Nanobody variants against an RNA-binding S4 domain-containing protein from Bacillota

Target sequence: MEKITISTPYIKLDQLLKWSGIVTDGSDAKILIQEGFVLVDDVQELRRGRKCYPDMVVTVKTPQDLKQLIVAKE

Starting nanobody (VHH), numbered sequentially along the chain: QVQLQESGGGLVQAGGSLRLSCAVSGSVSSFNWLDWYRQAPGKQRELVASLSSLGSAFYADSVKGRFTITRDNAKNTVYLQMNSLKPEDTAVYYCHAISSRRGGRNRFDVYWGQGTQVTVSS

Predicted complex (target, then binder):
Amino acid sequence: MEKITISTPYIKLDQLLKWSGIVTDGSDAKILIQEGFVLVDDVQELRRGRKCYPDMVVTVKTPQDLKQLIVAKE
Amino acid sequence: QVQLQESGGGLVQAGGSLRLSCAVSGSVSSFNWLDWYRQAPGKQRELVASLSSLGSAFYADSVKGRFTITRDNAKNTVYLQMNSLKPEDTAVYYCHAISSRRGGRNRFDVYWGQGTQVTVSS
Repeated sequence: MEKITISTPYIKLDQLLKWSGIVTDGSDAKILIQEGFVLVDDVQELRRGRKCYPDMVVTVKTPQDLKQLIVAKE
Repeated sequence: QVQLQESGGGLVQAGGSLRLSCAVSGSVSSFNWLDWYRQAPGKQRELVASLSSLGSAFYADSVKGRFTITRDNAKNTVYLQMNSLKPEDTAVYYCHAISSRRGGRNRFDVYWGQGTQVTVSS
């Protein structure tokens, strides 16, 4: 599980996927989210603008791997 | 309790086609992701195709345009249609499924089939 540290109160889900390096641009993040390859706290999330707060866990199914991210504050 | 059983493997000439089936003892619609993996001798197991609960799919670059993952909810079966087969596609193919567990953060039930051999001769 990879820890993603943010200095803001939250990060939007599509920004989180880009910031973590899972995707290189926001359109790829949108596609993964809206096509059903992303979970937030183990629940399918289809909204690219979902606010992700510290301690939330995001799971992503990618072509290479199943990746889990935990959001943390500085 | 959930079991996955692959079938449809075999020997095929290069350029040929095969369809793999994966029978699911539970409901195929209850999983977050349904996948096919493969493992060639001496190599790491690799993802071939993944199917979301919404019916969207992605594929490994090496099989894109040649392989198609589908499911039949009424038959509780996942399929992998493999066209234009190459010797490099020779591997044991595994059906794979993931469901998230209610009430348990970051917990998943992961299921593997036993595998079916696909051999592509030149």

All structures and binding effects described here came from computation, and none was measured.

1. The variant combining S50T and A57I in CDR2 was scored against the starting design, and its predicted binding was judged far worse. Binder S50 had lain just within reach of target F37 and K61, and A57 had grazed target F37. The variant could not be placed reliably on the target, so its contacts were unknown. Branched side chains may have crowded this area, though neither replacement was tested alone.

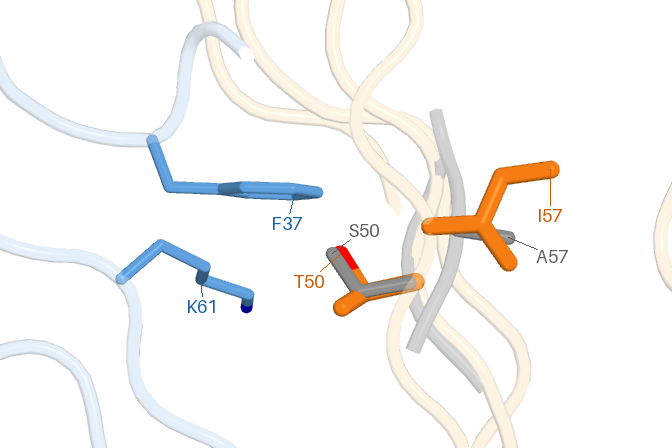
S50T and A57I near target F37 and K61, with the variant laid onto the earlier pose and old side chains gray, new ones orange and target residues blue. These views use one predicted model apiece and draw its polar contacts as dashes; a bond that most other predictions lack is treated as absent in the text.

2. The G104A variant's predicted affinity for the target increased, and it became the parent, the best design so far and the basis for further replacements. This CDR3 position only brushed target D42, before and after. Elsewhere, binder I98 came to rest against target K61 and the backbone of binder N106 gained a hydrogen bond to target Q68, while binder N32, R105 and N106 gave up contacts with target L39, D55 and M1, respectively. Alanine restricts the backbone more than glycine and may have favored a better-fitting loop shape.

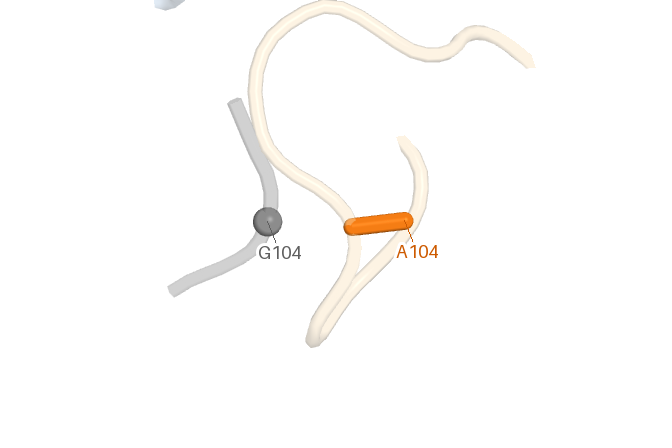
G104A, with no target residue close enough to be drawn.

3. F108G, in CDR3, rendered the binder far less potent at binding the target in the model. The phenylalanine had covered target L39, T59 and L66, whereas glycine made only a glancing contact with target D42. Binder I98 and N106 also lost contacts. Removing the side chain probably left a largely nonpolar patch of the target uncovered and the loop less well supported.

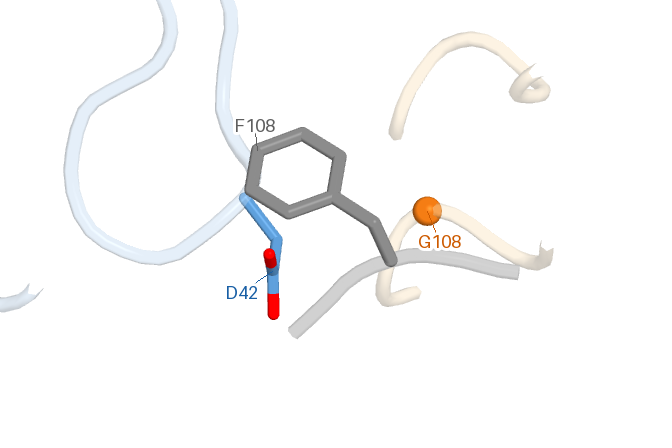
F108G near target D42, with the old binder laid onto the new pose.

4. The R105N variant, also altered in CDR3, was compared with the parent, and its computed binding was judged far worse. The arginine had only skirted target D41 and D42, and asparagine kept no consistent contact. Binder L54, I98 and N106 lost contacts with target E35, K61 and D42, respectively. The arginine's slight direct contact hardly explained so large a drop, but its positive charge may have helped hold the loop beside the acidic pair.

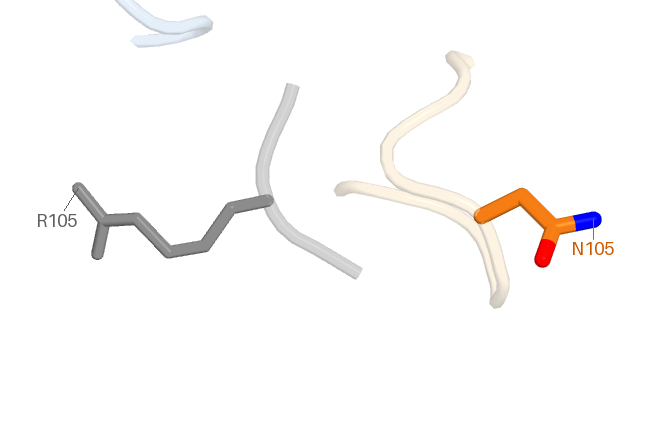
R105N, with the old binder laid onto the new pose and no target residue close enough to be drawn.

5. With S52I and F58D in CDR2, predicted affinity decreased sharply. Binder S52 had hydrogen-bonded to the backbone of target E35 and nestled against target G36 and F37, while binder F58 had spanned target F37, K61, T62 and P63. No dependable arrangement of the new complex emerged. Isoleucine lacks the hydroxyl and aspartate puts a charge where a nonpolar ring had been, so either could have been responsible.

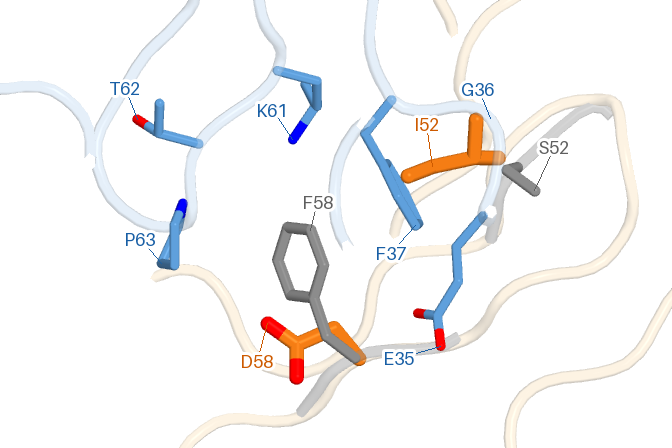
S52I and F58D near target E35, G36, F37, K61, T62 and P63, with the variant laid onto the earlier pose.

6. L54I and S56G, both in CDR2, rendered the modelled binder more potent at binding the target, and both were carried forward. Isoleucine kept the leucine's contacts with target E35, G36 and L46 but dropped the one with target Q44. Serine 56 had pressed against target E35, whereas glycine only skimmed target E35 and F37. The contacts alone did not explain the gain; glycine may have let the loop turn more comfortably.

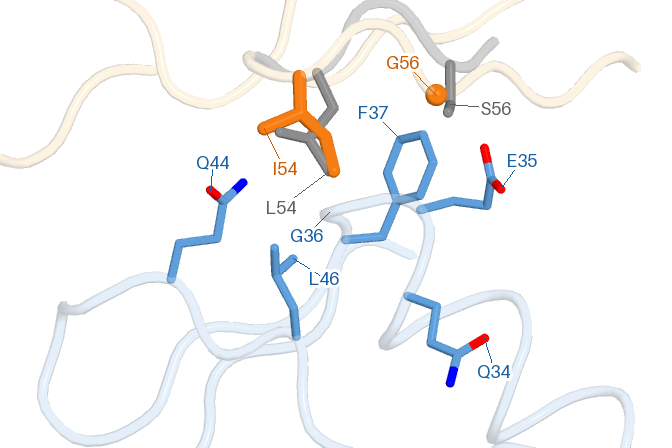
L54I and S56G beside target E35, G36, F37, Q44 and L46.

7. The variant with L51F in CDR2 and F108Y in CDR3 was scored against the new parent, and its predicted binding was judged worse. Position 51 remained marginal to target F37. Tyrosine preserved the contacts with target L39, T59 and L66 and added a hydrogen bond to target D42. The loss was therefore not evident from the contacts, and may have reflected the cost of burying a hydroxyl or a poor fit of F51 within the nanobody.

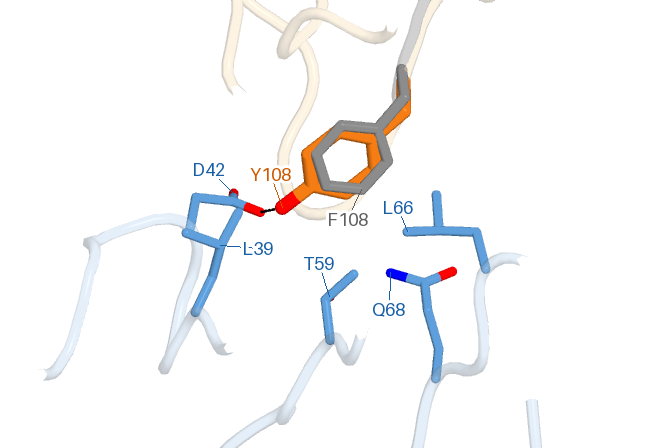
F108Y among target L39, D42, T59, L66 and Q68.

8. For the variant with S52A in CDR2 and N106Q in CDR3, computed affinity decreased greatly. Alanine stayed against target G36 and F37 but could not form the serine's hydrogen bond to the backbone of target E35. Glutamine still touched target V57, but the bonds from the binder backbone at 106 to target D42 and Q68 disappeared. Both loops thus lost polar anchoring, and the cost could not be divided between them.

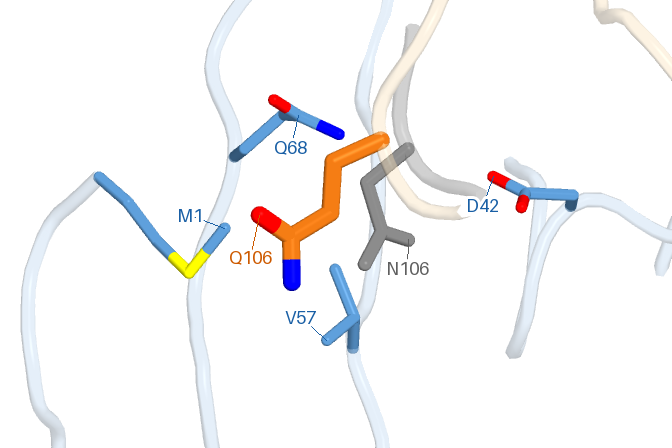
N106Q near target M1, D42, V57 and Q68.

9. S100N and F108L, both in CDR3, rendered the binder more potent in the prediction, and this variant became the parent. Serine 100 had made no persistent contact, whereas asparagine lay against target D42 and hydrogen-bonded to its backbone. Leucine 108 retained only target L66, but binder N32 and W33 picked up target L39 and T59, and binder F58 gained target K61. Although neither replacement was isolated, the contrast with F108G suggested that position 108 needed nonpolar bulk but not necessarily a ring.

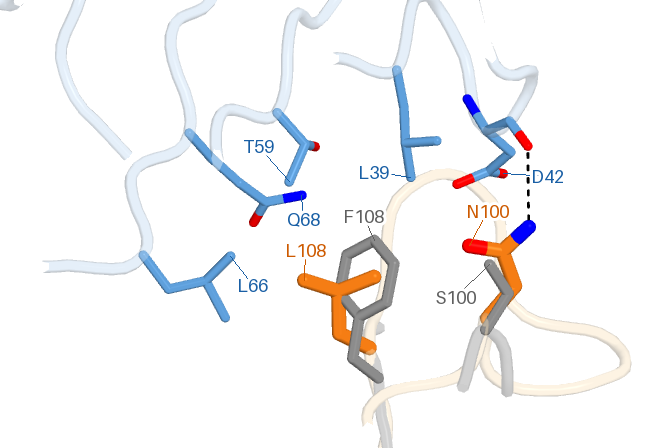
S100N and F108L near target L39, D42, T59, L66 and Q68.

10. The F58L variant, altered in CDR2, was weighed against the parent. Its predicted binding was judged about equivalent, and the parent was kept. Leucine held on to target F37, T62 and P63 and exchanged target K61 for target L32. Binder I98 also lost target K61, while binder framework residue Y37 gained a hydrogen bond to it. A smaller hydrophobic side chain apparently served this surface about as well.

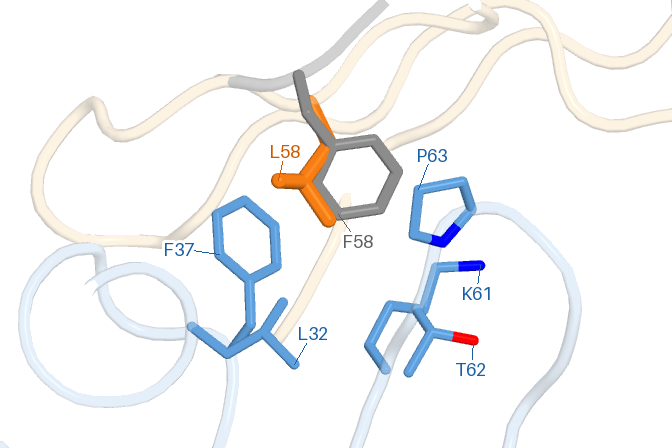
F58L beside target L32, F37, K61, T62 and P63.

11. With I54L and G56S, which restored the starting CDR2, modelled affinity decreased markedly. Position 54 kept target E35 and L46 but lost target G36, and serine 56 leaned on target E35 and F37. Despite some new contacts elsewhere, binder I98 left target K61 and binder N106 lost hydrogen bonds to target D42 and Q68. This reinforced the value of the I54 and G56 pair, and suggested that the fit of CDR2 affected how CDR3 was seated.

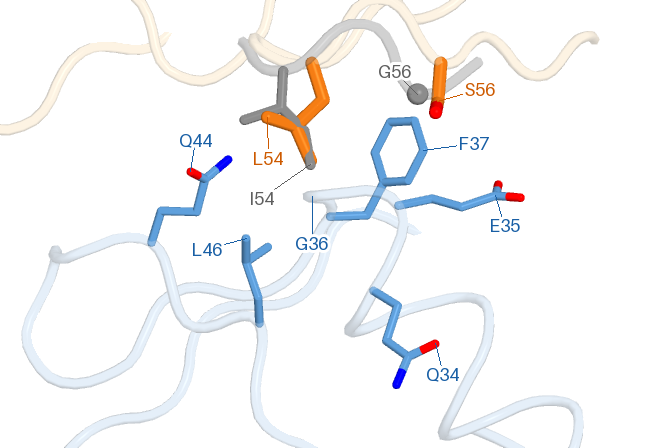
I54L and G56S beside target E35, G36, F37, Q44 and L46.

12. S50E in CDR2 and N100P in CDR3 rendered the binder far less potent by prediction. Glutamate reached further than serine, touching target F37 and P63 and forming a salt bridge with target K61, but binder F58 lost target K61 and T62. Proline gave up the hydrogen bond to the backbone of target D42, as did binder N106. The salt bridge evidently did not compensate; glutamate may have displaced F58, or proline may have distorted CDR3.

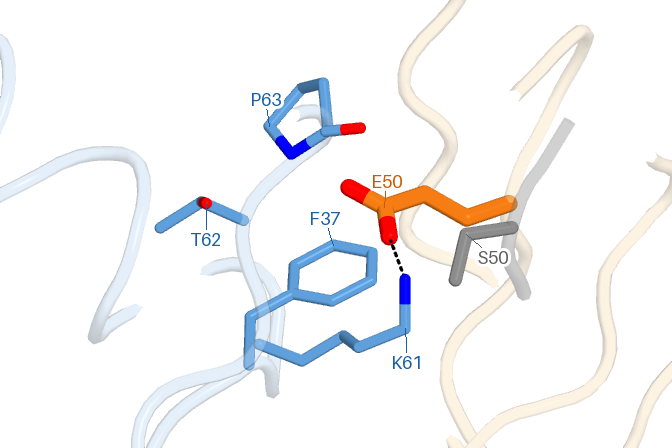
S50E beside target F37, K61, T62 and P63.

13. The F58M variant was scored against the parent, and its computed binding was judged about the same, so it was not adopted. Methionine reproduced the phenylalanine's contacts with target F37, K61, T62 and P63, and binder Y37 gained a hydrogen bond to target K61. As with leucine, nonpolar coverage seemed to matter more at this CDR2 position than aromaticity.

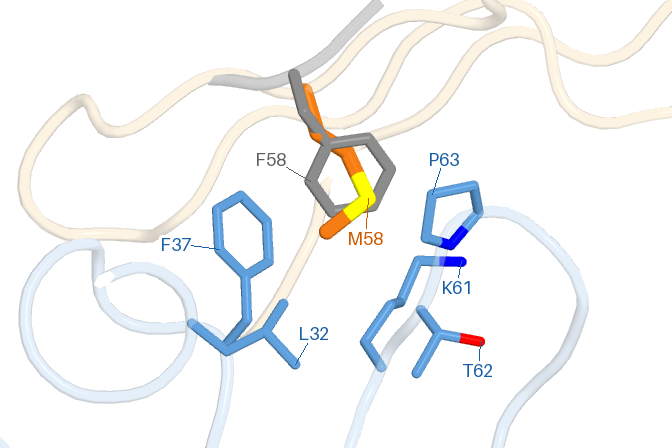
F58M beside target L32, F37, K61, T62 and P63.

14. The G56V variant's predicted affinity for the target decreased steeply. Valine pushed against target E35, which the CDR2 glycine had scarcely reached. Binder F58 lost target K61 and T62, and binder N106 lost its hydrogen bond to the backbone of target D42. Consistent with both serine comparisons, this single replacement suggested that a side chain at 56 cost room or backbone freedom that the loop needed.

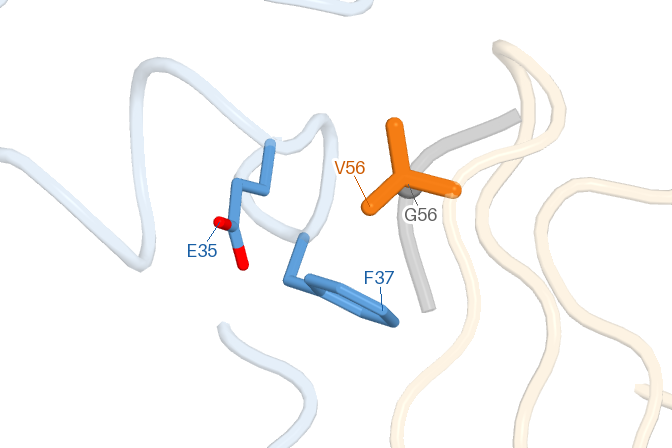
G56V next to target E35 and F37.

15. W33F in CDR1 and N106G in CDR3 rendered the modelled binder much less potent. Phenylalanine kept target F37, L39 and K61, but lost target T59 and L66 and, lacking the indole NH, the hydrogen bond to the backbone of target G36. Glycine surrendered the asparagine's hydrogen bonds to target D41, D42 and Q68 and its contact with target V57. Binder N100 also left target D42, although binder R102 formed a salt bridge there. Either replacement could plausibly have caused the decline.

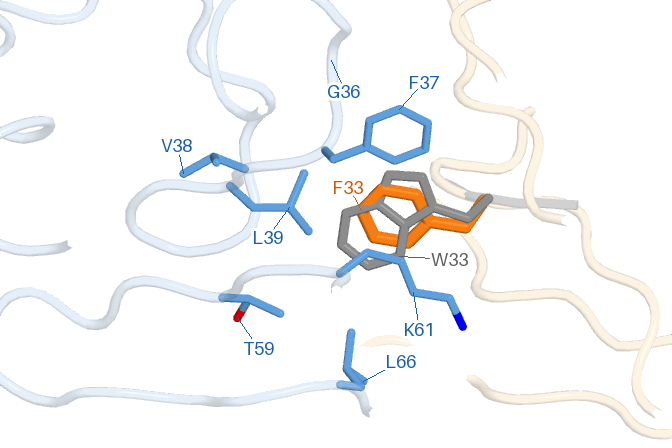
W33F among target G36, F37, L39, T59, K61 and L66.

16. The variant with S52R and F58W in CDR2 was compared with the parent, and its predicted binding was judged far worse. Arginine retained the serine's hydrogen bond to the backbone of target E35. Tryptophan stayed on target F37 but hydrogen-bonded to target E35 and abandoned target K61, T62 and P63, while binder I54 lost target E35 and G36. The added bulk probably forced CDR2 into a less favorable position.

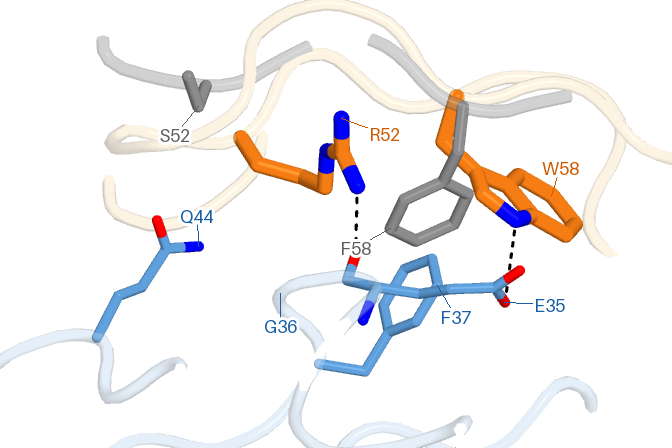
S52R and F58W near target E35, G36, F37 and Q44, with the old binder laid onto the new pose.

17. With L51I in CDR2 and N106D in CDR3, computed affinity decreased. Position 51 again had only a faint contact with target F37. Aspartate touched target M1 in place of the asparagine's network with target D41, D42, V57 and Q68, and binder G103 and R105 made new contacts along the acidic stretch. Repulsion from target D41 and D42 may have rearranged the loop, though a contribution from L51I could not be excluded.

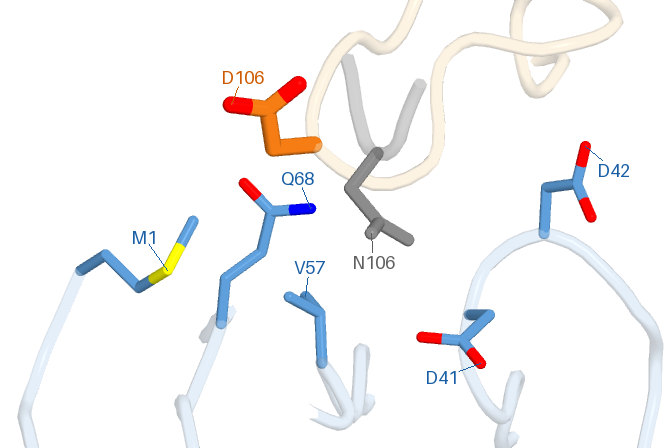
N106D near target M1, D41, D42, V57 and Q68.

18. L51S and I54Y, both in CDR2, rendered the binder less potent in the model. Serine 51, like leucine, hardly met target F37. Tyrosine kept target L46 but traded target E35 and G36 for target Q44, and binder S53 lost its hydrogen bond to target Q44. The ring may have been too large for the isoleucine's site, or serine may have weakened the nanobody's internal packing.

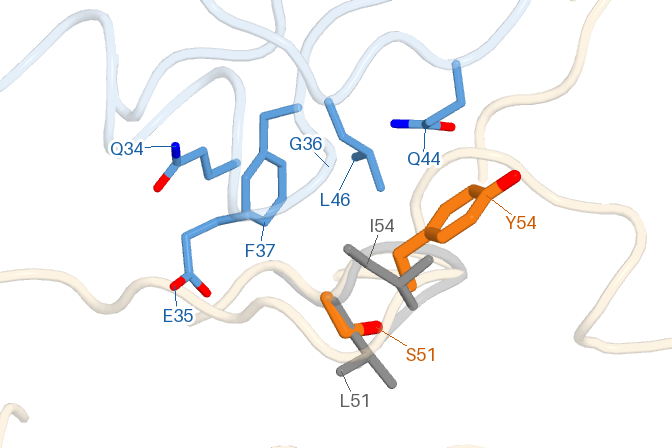
L51S and I54Y near target E35, G36, F37, Q44 and L46.

19. The variant with S52T in CDR2 and N100S in CDR3 was scored against the parent, and its predicted binding was judged far worse. Threonine kept the contacts with target E35, G36 and F37, and serine those with target D42, hydrogen bonds included. However, binder F58 lost target K61 and T62, and binder N106 lost its bond to the backbone of target D42. The local contacts did not account for the drop; threonine's extra methyl group or the shorter side chain at 100 may have shifted the fit.

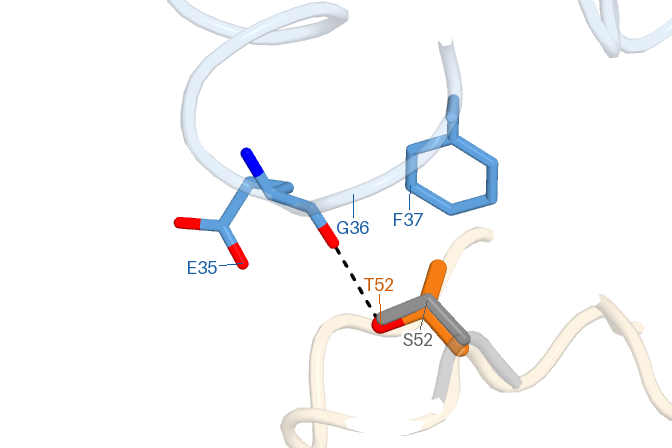
S52T against target E35, G36 and F37.

The best design overall was variant 9, which carried L54I, S56G, S100N, G104A and F108L. Its modelled interface was confident, and its predicted binding was far better than that of the starting design.

Final sequence: QVQLQESGGGLVQAGGSLRLSCAVSGSVSSFNWLDWYRQAPGKQRELVASLSSIGGAFYADSVKGRFTITRDNAKNTVYLQMNSLKPEDTAVYYCHAISNRRGARNRLDVYWGQGTQVTVSS

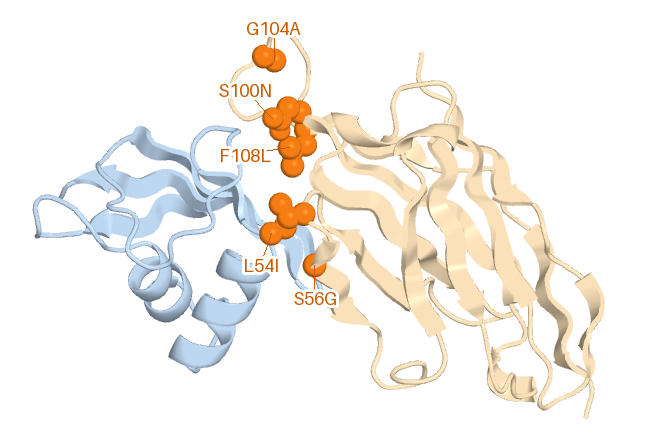
The final complex, with the target pale blue, the binder pale orange and side chains that differ from the start shown as orange spheres.

The predictions favored hydrophobic coverage of target F37, L39, T59, P63 and L66, bordered by polar contacts. Binder W33 spanned much of that surface and hydrogen-bonded to the backbone of target G36, while binder D35 paired with target K61 and I98 lay against it. Position 58 accepted phenylalanine, leucine or methionine, and position 108 worked with leucine or phenylalanine. Along target E35 to F37, the models preferred a compact CDR2, with serine at 52 for its hydrogen bond, isoleucine at 54 and glycine at 56. Near target D41 and D42, they favored neutral amides at binder 100 and 106, alanine at 104 and arginine at 105, which formed a salt bridge with target D41 in the final model.

The clearest changes to avoid, each tested alone, were G56V, R105N and F108G. Every replacement at binder 33, 50, 51, 52, 57 or 106 also lowered predicted binding, but always alongside another, so those warnings were less certain. Added bulk in CDR2 and negative charge beside the target's aspartates looked unpromising, and a new hydrogen bond or salt bridge was not enough by itself to improve predicted binding.